# A nanobody against ribosomal protein bS18

The starting design is a 121-residue nanobody that sits across loops and helices of its target, small ribosomal subunit protein bS18. None of these binders has been made or tested: structures and outcomes alike are computed.

Target sequence: MPPRKLDRKPQKPRPNPLDQAKITYIDYKDTDLLRKFISDRGKIRSRRVTRITAQQQRQVSRAIKNAREMALLPYVSK

Starting design: QVQLVESGGGLVQPGGSLRLSCAASGFTDKKYMINWVRQPPGKGLEWVSDITSVGNLKTYVDSVEGRFTIIRDNDKKMVYLQMTSLKTEDTAVYYCAKDTFDKDDFYFDHEGQGTQVTVSS

Backbone model:
Amino acid sequence: MPPRKLDRKPQKPRPNPLDQAKITYIDYKDTDLLRKFISDRGKIRSRRVTRITAQQQRQVSRAIKNAREMALLPYVSK
Amino acid sequence: QVQLVESGGGLVQPGGSLRLSCAASGFTDKKYMINWVRQPPGKGLEWVSDITSVGNLKTYVDSVEGRFTIIRDNDKKMVYLQMTSLKTEDTAVYYCAKDTFDKDDFYFDHEGQGTQVTVSS
Repeated sequence: MPPRKLDRKPQKPRPNPLDQAKITYIDYKDTDLLRKFISDRGKIRSRRVTRITAQQQRQVSRAIKNAREMALLPYVSK
Repeated sequence: QVQLVESGGGLVQPGGSLRLSCAASGFTDKKYMINWVRQPPGKGLEWVSDITSVGNLKTYVDSVEGRFTIIRDNDKKMVYLQMTSLKTEDTAVYYCAKDTFDKDDFYFDHEGQGTQVTVSS
């Protein structure tokens, strides 16, 4: 039988990627890092998806907003 | 259309090595994040690893950290999972999958048919 489309959530949550990489400072100029936390449309992804702490989410959100203001990342598209 | 095709699975002994490949095609944007997930026999889905679009952040489930390495070659549109020190509990069908970026929930909108990895003495 061929594999079916994946429509269930994994049993264990993903680890916190910032903690695993030992990243404590979020640089708004590091847009490759910031793109892990934005959607295809440019929305800041929710913590259910990102698995980072509330404090880390605030740091990432600020960095993304700064990057948008500096034209390093796009704003949300439709 | 978007397609992901896994390959490289097989039968290996414990302690062995294997490299899985994921060929990506049909993406209009190179800025996509790829995951490896696996389903052991008779069990639910387990997330294994992910990698950002340029490869600057790689994340692994605890049970494979230090043994598996996710690798991305954007020029060839390939993502690999290099597995070493394989254990019997690594036996599973392995899928490469793309997260859906437009939803608040954890959901994969694209995946391949999977490739079987069997670790047995």

Numbering runs sequentially along each chain, with no antibody scheme. The binder's Leu45, Trp47, Phe106 and Phe108 lie along the target's N-terminal loop, from Leu6 to Pro15. Binder Asp50 forms salt bridges with target Arg14 and Lys36, while binder Val54, Asn56 and Leu57 meet the helix carrying target Asp32. The binder's CDR3 loop reaches the target's Ser39 to Arg45 stretch.

Each candidate is built from and compared with the reference, the best design so far.

## CDR3 and the central contacts

The first candidate carries F101L, replacing a ring that rests against target Ser39 and Arg45. The replacement makes predicted binding little different, and the reference stands. Leucine keeps both contacts and adds target Ile38, which suggests that a nonpolar side chain can serve here without being aromatic.

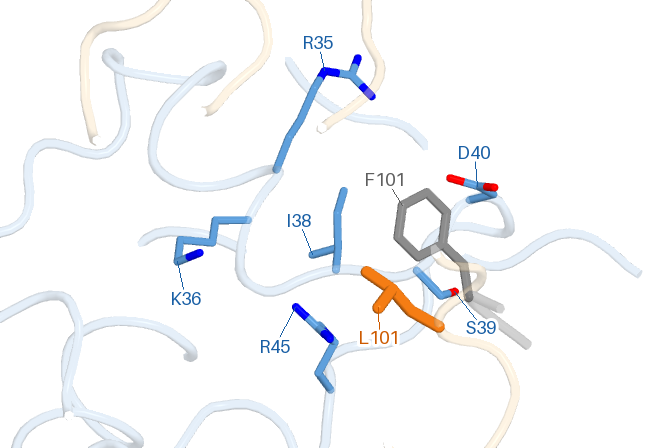
F101L near target Ile38, Ser39 and Arg45, with the old side chain gray, the new one orange and target residues blue. Only one of the repeated predictions is pictured each time, with dashes for its possible hydrogen bonds; the text counts only contacts that most of the models share.

T100D replaces a threonine that only grazes target Arg45. The computed binding outlook is positive, and this candidate becomes the reference. Asp100 lies near the like charge of target Asp40, so its own contacts do not explain the gain. The benefit may be indirect: binder Phe101 gains contact with target Lys36 and a backbone hydrogen bond to Asp40.

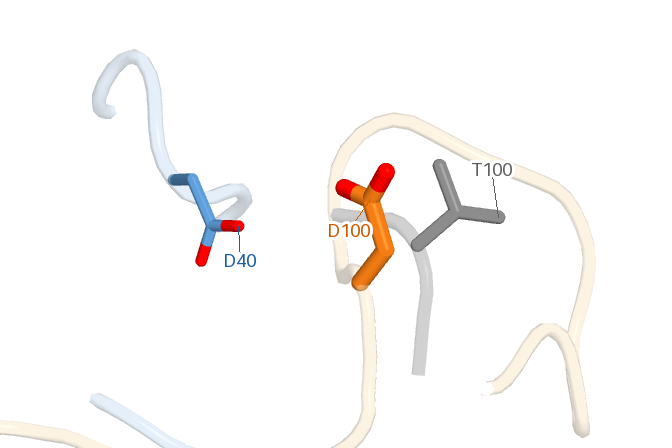
T100D beside target Asp40.

M33R changes a methionine that lies against target Lys36. Versus the reference, it is predicted to bind far worse. The arginine sits close to target Arg14 and Lys36, and repulsion among these positive charges is the likely cause.

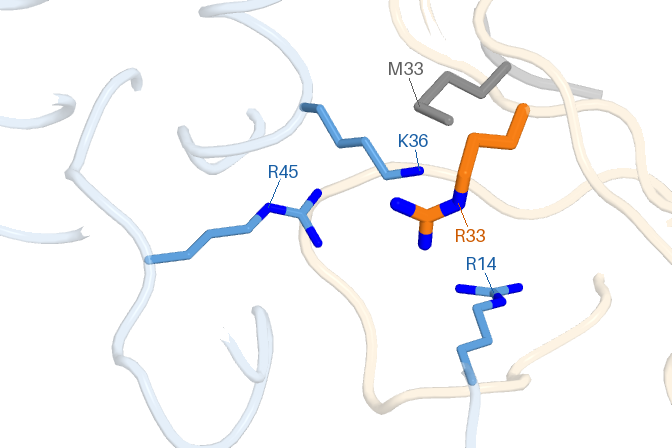
M33R with target Arg14, Lys36 and Arg45.

## Around the target's N-terminal loop

F108W enlarges the ring that touches target Leu6. Predicted affinity is far lower than that of the reference. Tryptophan meets target Pro10 instead, while binder Val37 loses Leu6 and binder Leu45 loses Pro10. The bigger ring seems to disturb the nonpolar packing around it.

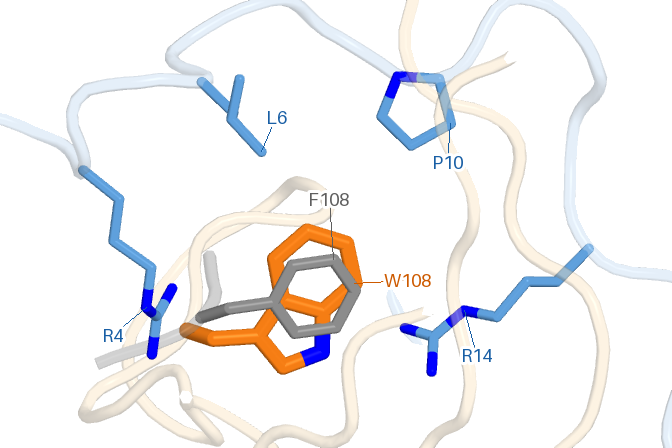
F108W with target Leu6 and Pro10.

D100E lengthens the acidic side chain near target Asp40 by one methylene. The modelled complex holds together less tightly than the reference. Glutamate finds no lasting partner, the binder shifts, and its Val37 and Leu45 come away from target Leu6. Since the charge is unchanged, side-chain length probably matters here.

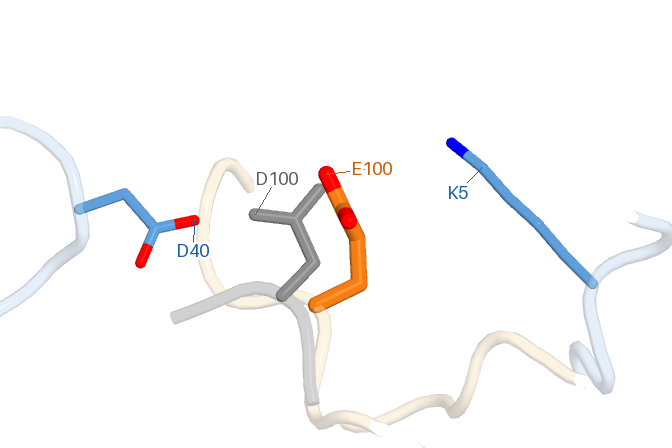
D100E with target Lys5 and Asp40.

S53T and F108S come together, replacing a serine hydrogen-bonded to target Asp32 and the ring against target Leu6. The pair makes predicted binding much weaker. Neither new residue keeps a stable contact, and the binder moves on the target. Lost hydrogen bonds, lost nonpolar surface or both could be responsible.

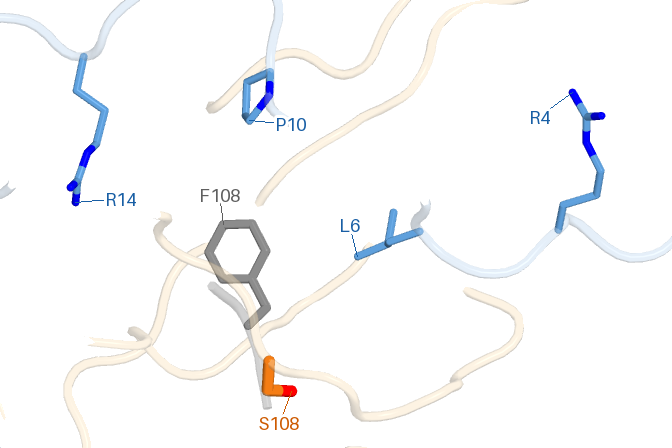
F108S with target Leu6 and Pro10.

F108D exchanges the same ring on target Leu6 for a short acid. The predicted outlook for binding is strongly negative. The candidate cannot be placed reliably, so its contacts are unknown, but a carboxylate is presumably a poor partner for leucine.

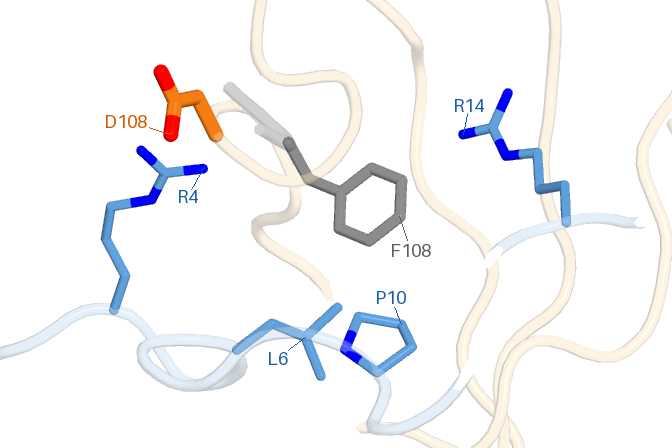
F108D laid onto the reference pose, with target Arg4, Leu6 and Pro10.

## The target's helices and neighbouring loops

T59E replaces a threonine resting on target Pro17. Against the reference, it is expected to bind far worse. No dependable pose emerges; a longer, charged side chain may fit badly against the nonpolar proline ring.

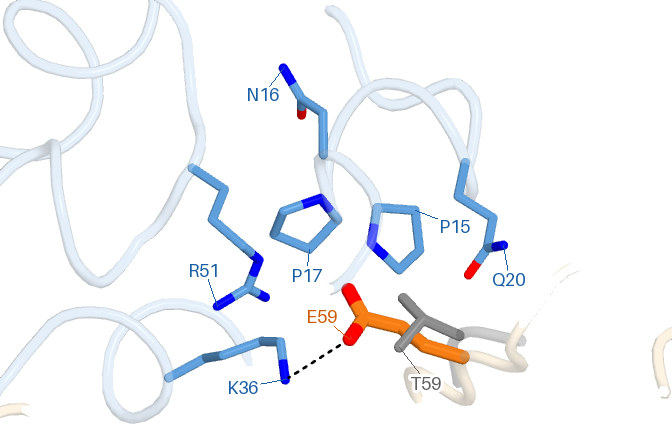
T59E with target Pro15, Pro17 and Gln20.

The next candidate combines N56S and D102S. Binder Asn56 hydrogen-bonds to target Asp30 and touches Asp32. Binder Asp102 forms a salt bridge with target Arg41 and bonds to the backbone of Asp40 and Arg41, close to Asp40's negative charge. Computed affinity is higher, and both replacements enter the reference.

Ser56 hydrogen-bonds to target Asp30, Asp32 and the Leu33 backbone, while Ser102 scarcely reaches Asp40. A closer fit at the helix or relief of charge repulsion could account for the gain, and the pair does not separate them.

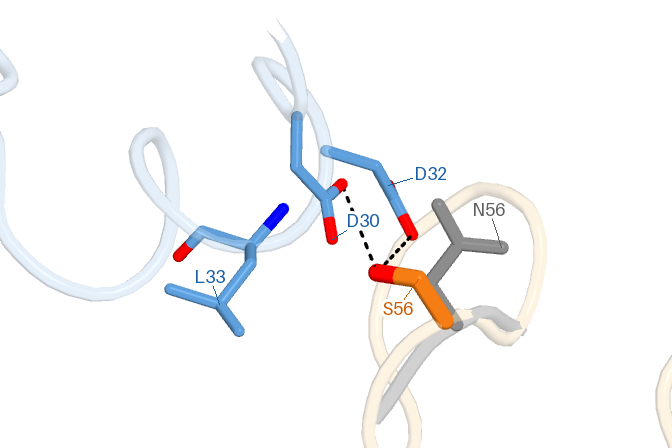
N56S with target Asp30, Asp32 and Leu33.

F101Y adds a hydroxyl to the ring that now contacts target Ser39, Asp40 and Arg45. The complex is predicted to be about as tight as the reference, which keeps phenylalanine. Tyrosine covers the same residues, although a backbone hydrogen bond to Asp40 disappears. As with leucine, preserved packing appears to be enough.

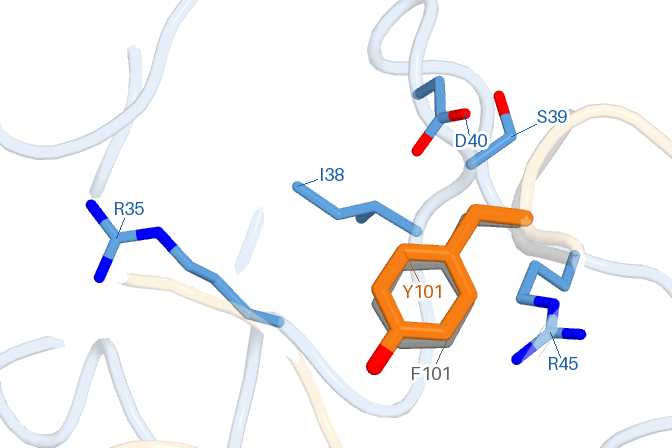
F101Y with target Ser39, Asp40 and Arg45.

S56G and F108R replace the serine bonded to target Asp30, Asp32 and Leu33 and a ring that now leans on target Pro10. Together they make modelled binding weaker. Glycine retains only a backbone hydrogen bond to Asp32, and arginine just brushes target Leu6. Trading the ring for a positive charge beside a basic loop is a plausible cost, though glycine may contribute.

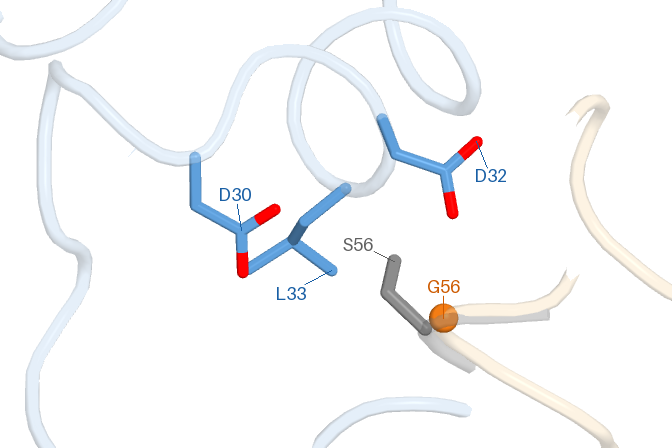
S56G with target Asp30, Asp32 and Leu33.

D50W and D104Y exchange two acids for aromatics. Binder Asp50 pairs with target Arg14 and Lys36, and binder Asp104 hydrogen-bonds to target Ser46 and, through its backbone, Arg48. The computed outlook is strongly unfavourable, with no trustworthy placement. Putting a bulky ring where the central salt bridges were is a likely cause, but neither replacement is tried alone.

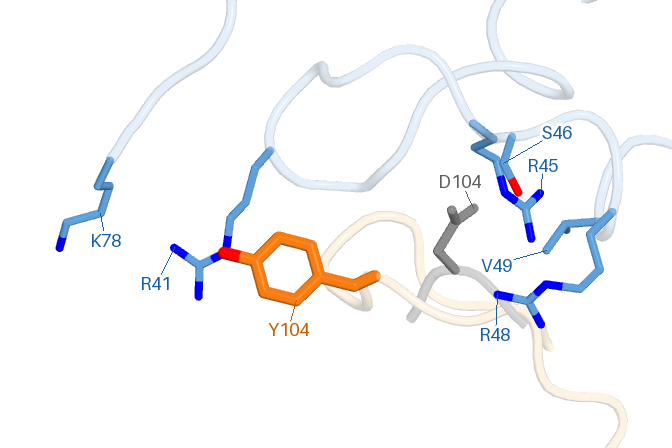
D104Y laid onto the reference pose, with target Ser46, Arg48 and Val49.

S56F puts a ring in place of the serine that bonds to target Asp30, Asp32 and Leu33. It is predicted to bind about as well as the reference, so serine stays. Phenylalanine lies against Asp32 and keeps the backbone hydrogen bond to it, while binder Thr52 gains contact with target Lys36. The serine's side-chain bonds thus seem dispensable, perhaps because packing can compensate.

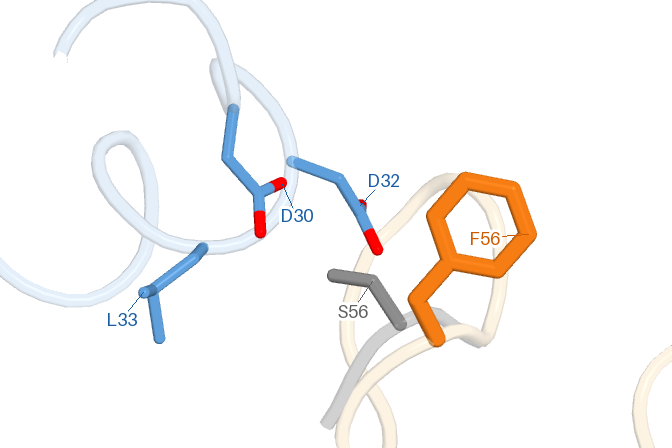
S56F with target Asp30, Asp32 and Leu33.

## Around target Arg14

N35F and F106M alter an asparagine hydrogen-bonded to target Arg14 and a ring lying against target Pro10 and Arg14. Predicted affinity falls below that of the reference. Methionine keeps both of the ring's partners, but Phe35 makes no consistent contact, and binder Asp50 loses its salt bridge to Arg14. Poorer polar support for the arginine may be the reason, though the two effects are not separated.

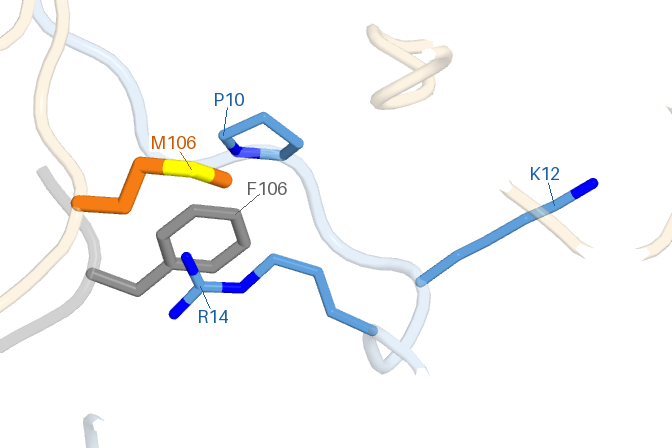
F106M with target Pro10, Lys12 and Arg14.

N35W changes only the asparagine bonded to target Arg14. The modelled complex is less tight than the reference. Tryptophan makes just glancing contact with the arginine, and the hydrogen bond is gone, suggesting that this position suits a small polar acceptor.

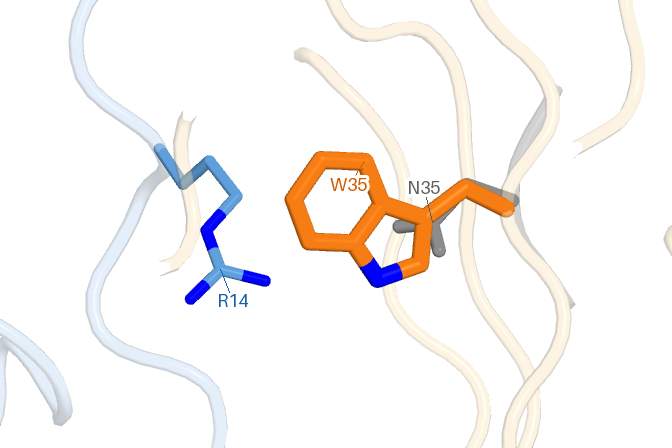
N35W beside target Arg14.

## From target Asp32 to Arg41

L57D replaces a leucine lying along target Lys36. It makes predicted binding much weaker, and no reliable pose is found. Although an acid could pair with lysine's charged tip, the leucine probably supplies nonpolar contact with its hydrocarbon stem, which aspartate would give up.

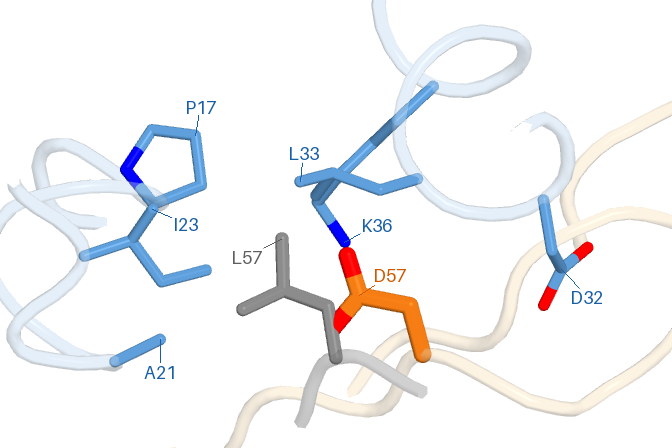
L57D with target Ile23, Leu33 and Lys36.

D50G and T52S trim the acid paired with target Arg14 and Lys36 and a threonine hydrogen-bonded to target Asp32. The predicted binding outlook is sharply negative, and the binder's position is uncertain. Serine keeps a hydroxyl whereas glycine discards the charge, so the missing salt bridges are a plausible, unproven explanation.

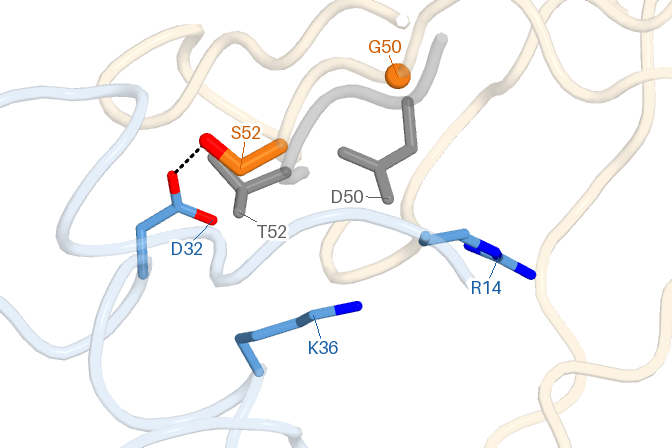
T52S and D50G with target Arg14, Asp32 and Lys36.

V54Q and S102D replace a valine that touches target Asp32 and bonds to it through the backbone, and a serine that hardly meets target Asp40. The candidate is predicted to bind better than the reference and takes its place. Gln54 keeps the valine's contacts, and the restored Asp102 regains its salt bridge to target Arg41 and its bonds to the Asp40 and Arg41 backbone. These may help, but an earlier pair improves while removing this same aspartate, so neither replacement can take sole credit.

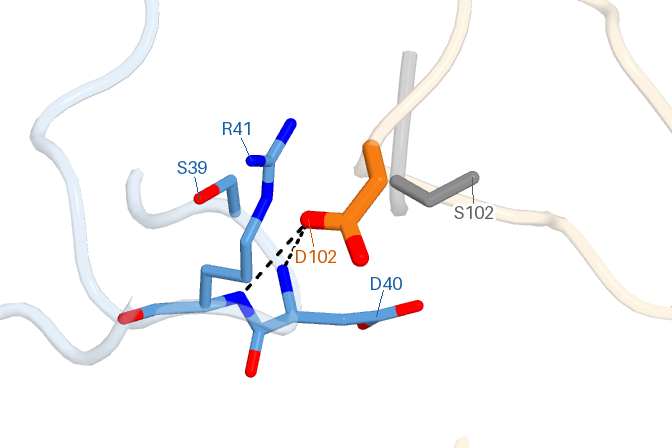
S102D with target Ser39, Asp40 and Arg41.

## The interface as a whole

This last candidate is the best of the series, with a confidently modelled interface and far better predicted binding than the start. It differs from the start by V54Q, N56S and T100D.

Final design: QVQLVESGGGLVQPGGSLRLSCAASGFTDKKYMINWVRQPPGKGLEWVSDITSQGSLKTYVDSVEGRFTIIRDNDKKMVYLQMTSLKTEDTAVYYCAKDDFDKDDFYFDHEGQGTQVTVSS

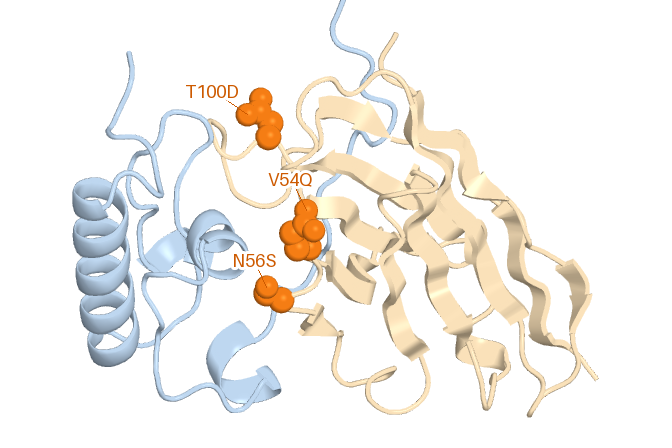
The final complex, with the target pale blue, the binder pale orange and side chains that differ from the start as orange spheres.

The predictions favour a binder that offers the target's Arg14 and Lys36 both polar and nonpolar partners: an acid at position 50, a small hydrogen-bonding residue at 35, and hydrophobic side chains at 33 and 57. The case for Asp50 rests on its contacts and on paired replacements. Against target Leu6 and Pro10, they favour phenylalanine at 108, supported by binder Leu45.

At position 100, aspartate is preferred to threonine or glutamate. The binder's 52 to 56 segment surrounds target Asp32 with hydrogen bonds, many from the backbone, and position 56 accepts serine or phenylalanine. Position 101 accepts phenylalanine, leucine or tyrosine.

The changes to avoid, by these predictions, are a positive charge at 33, bulky rings at 35, a larger, smaller or charged side chain at 108, and acids at 57 or 59. Basic as this target is, negative charge appears to be a poor substitute for nonpolar packing.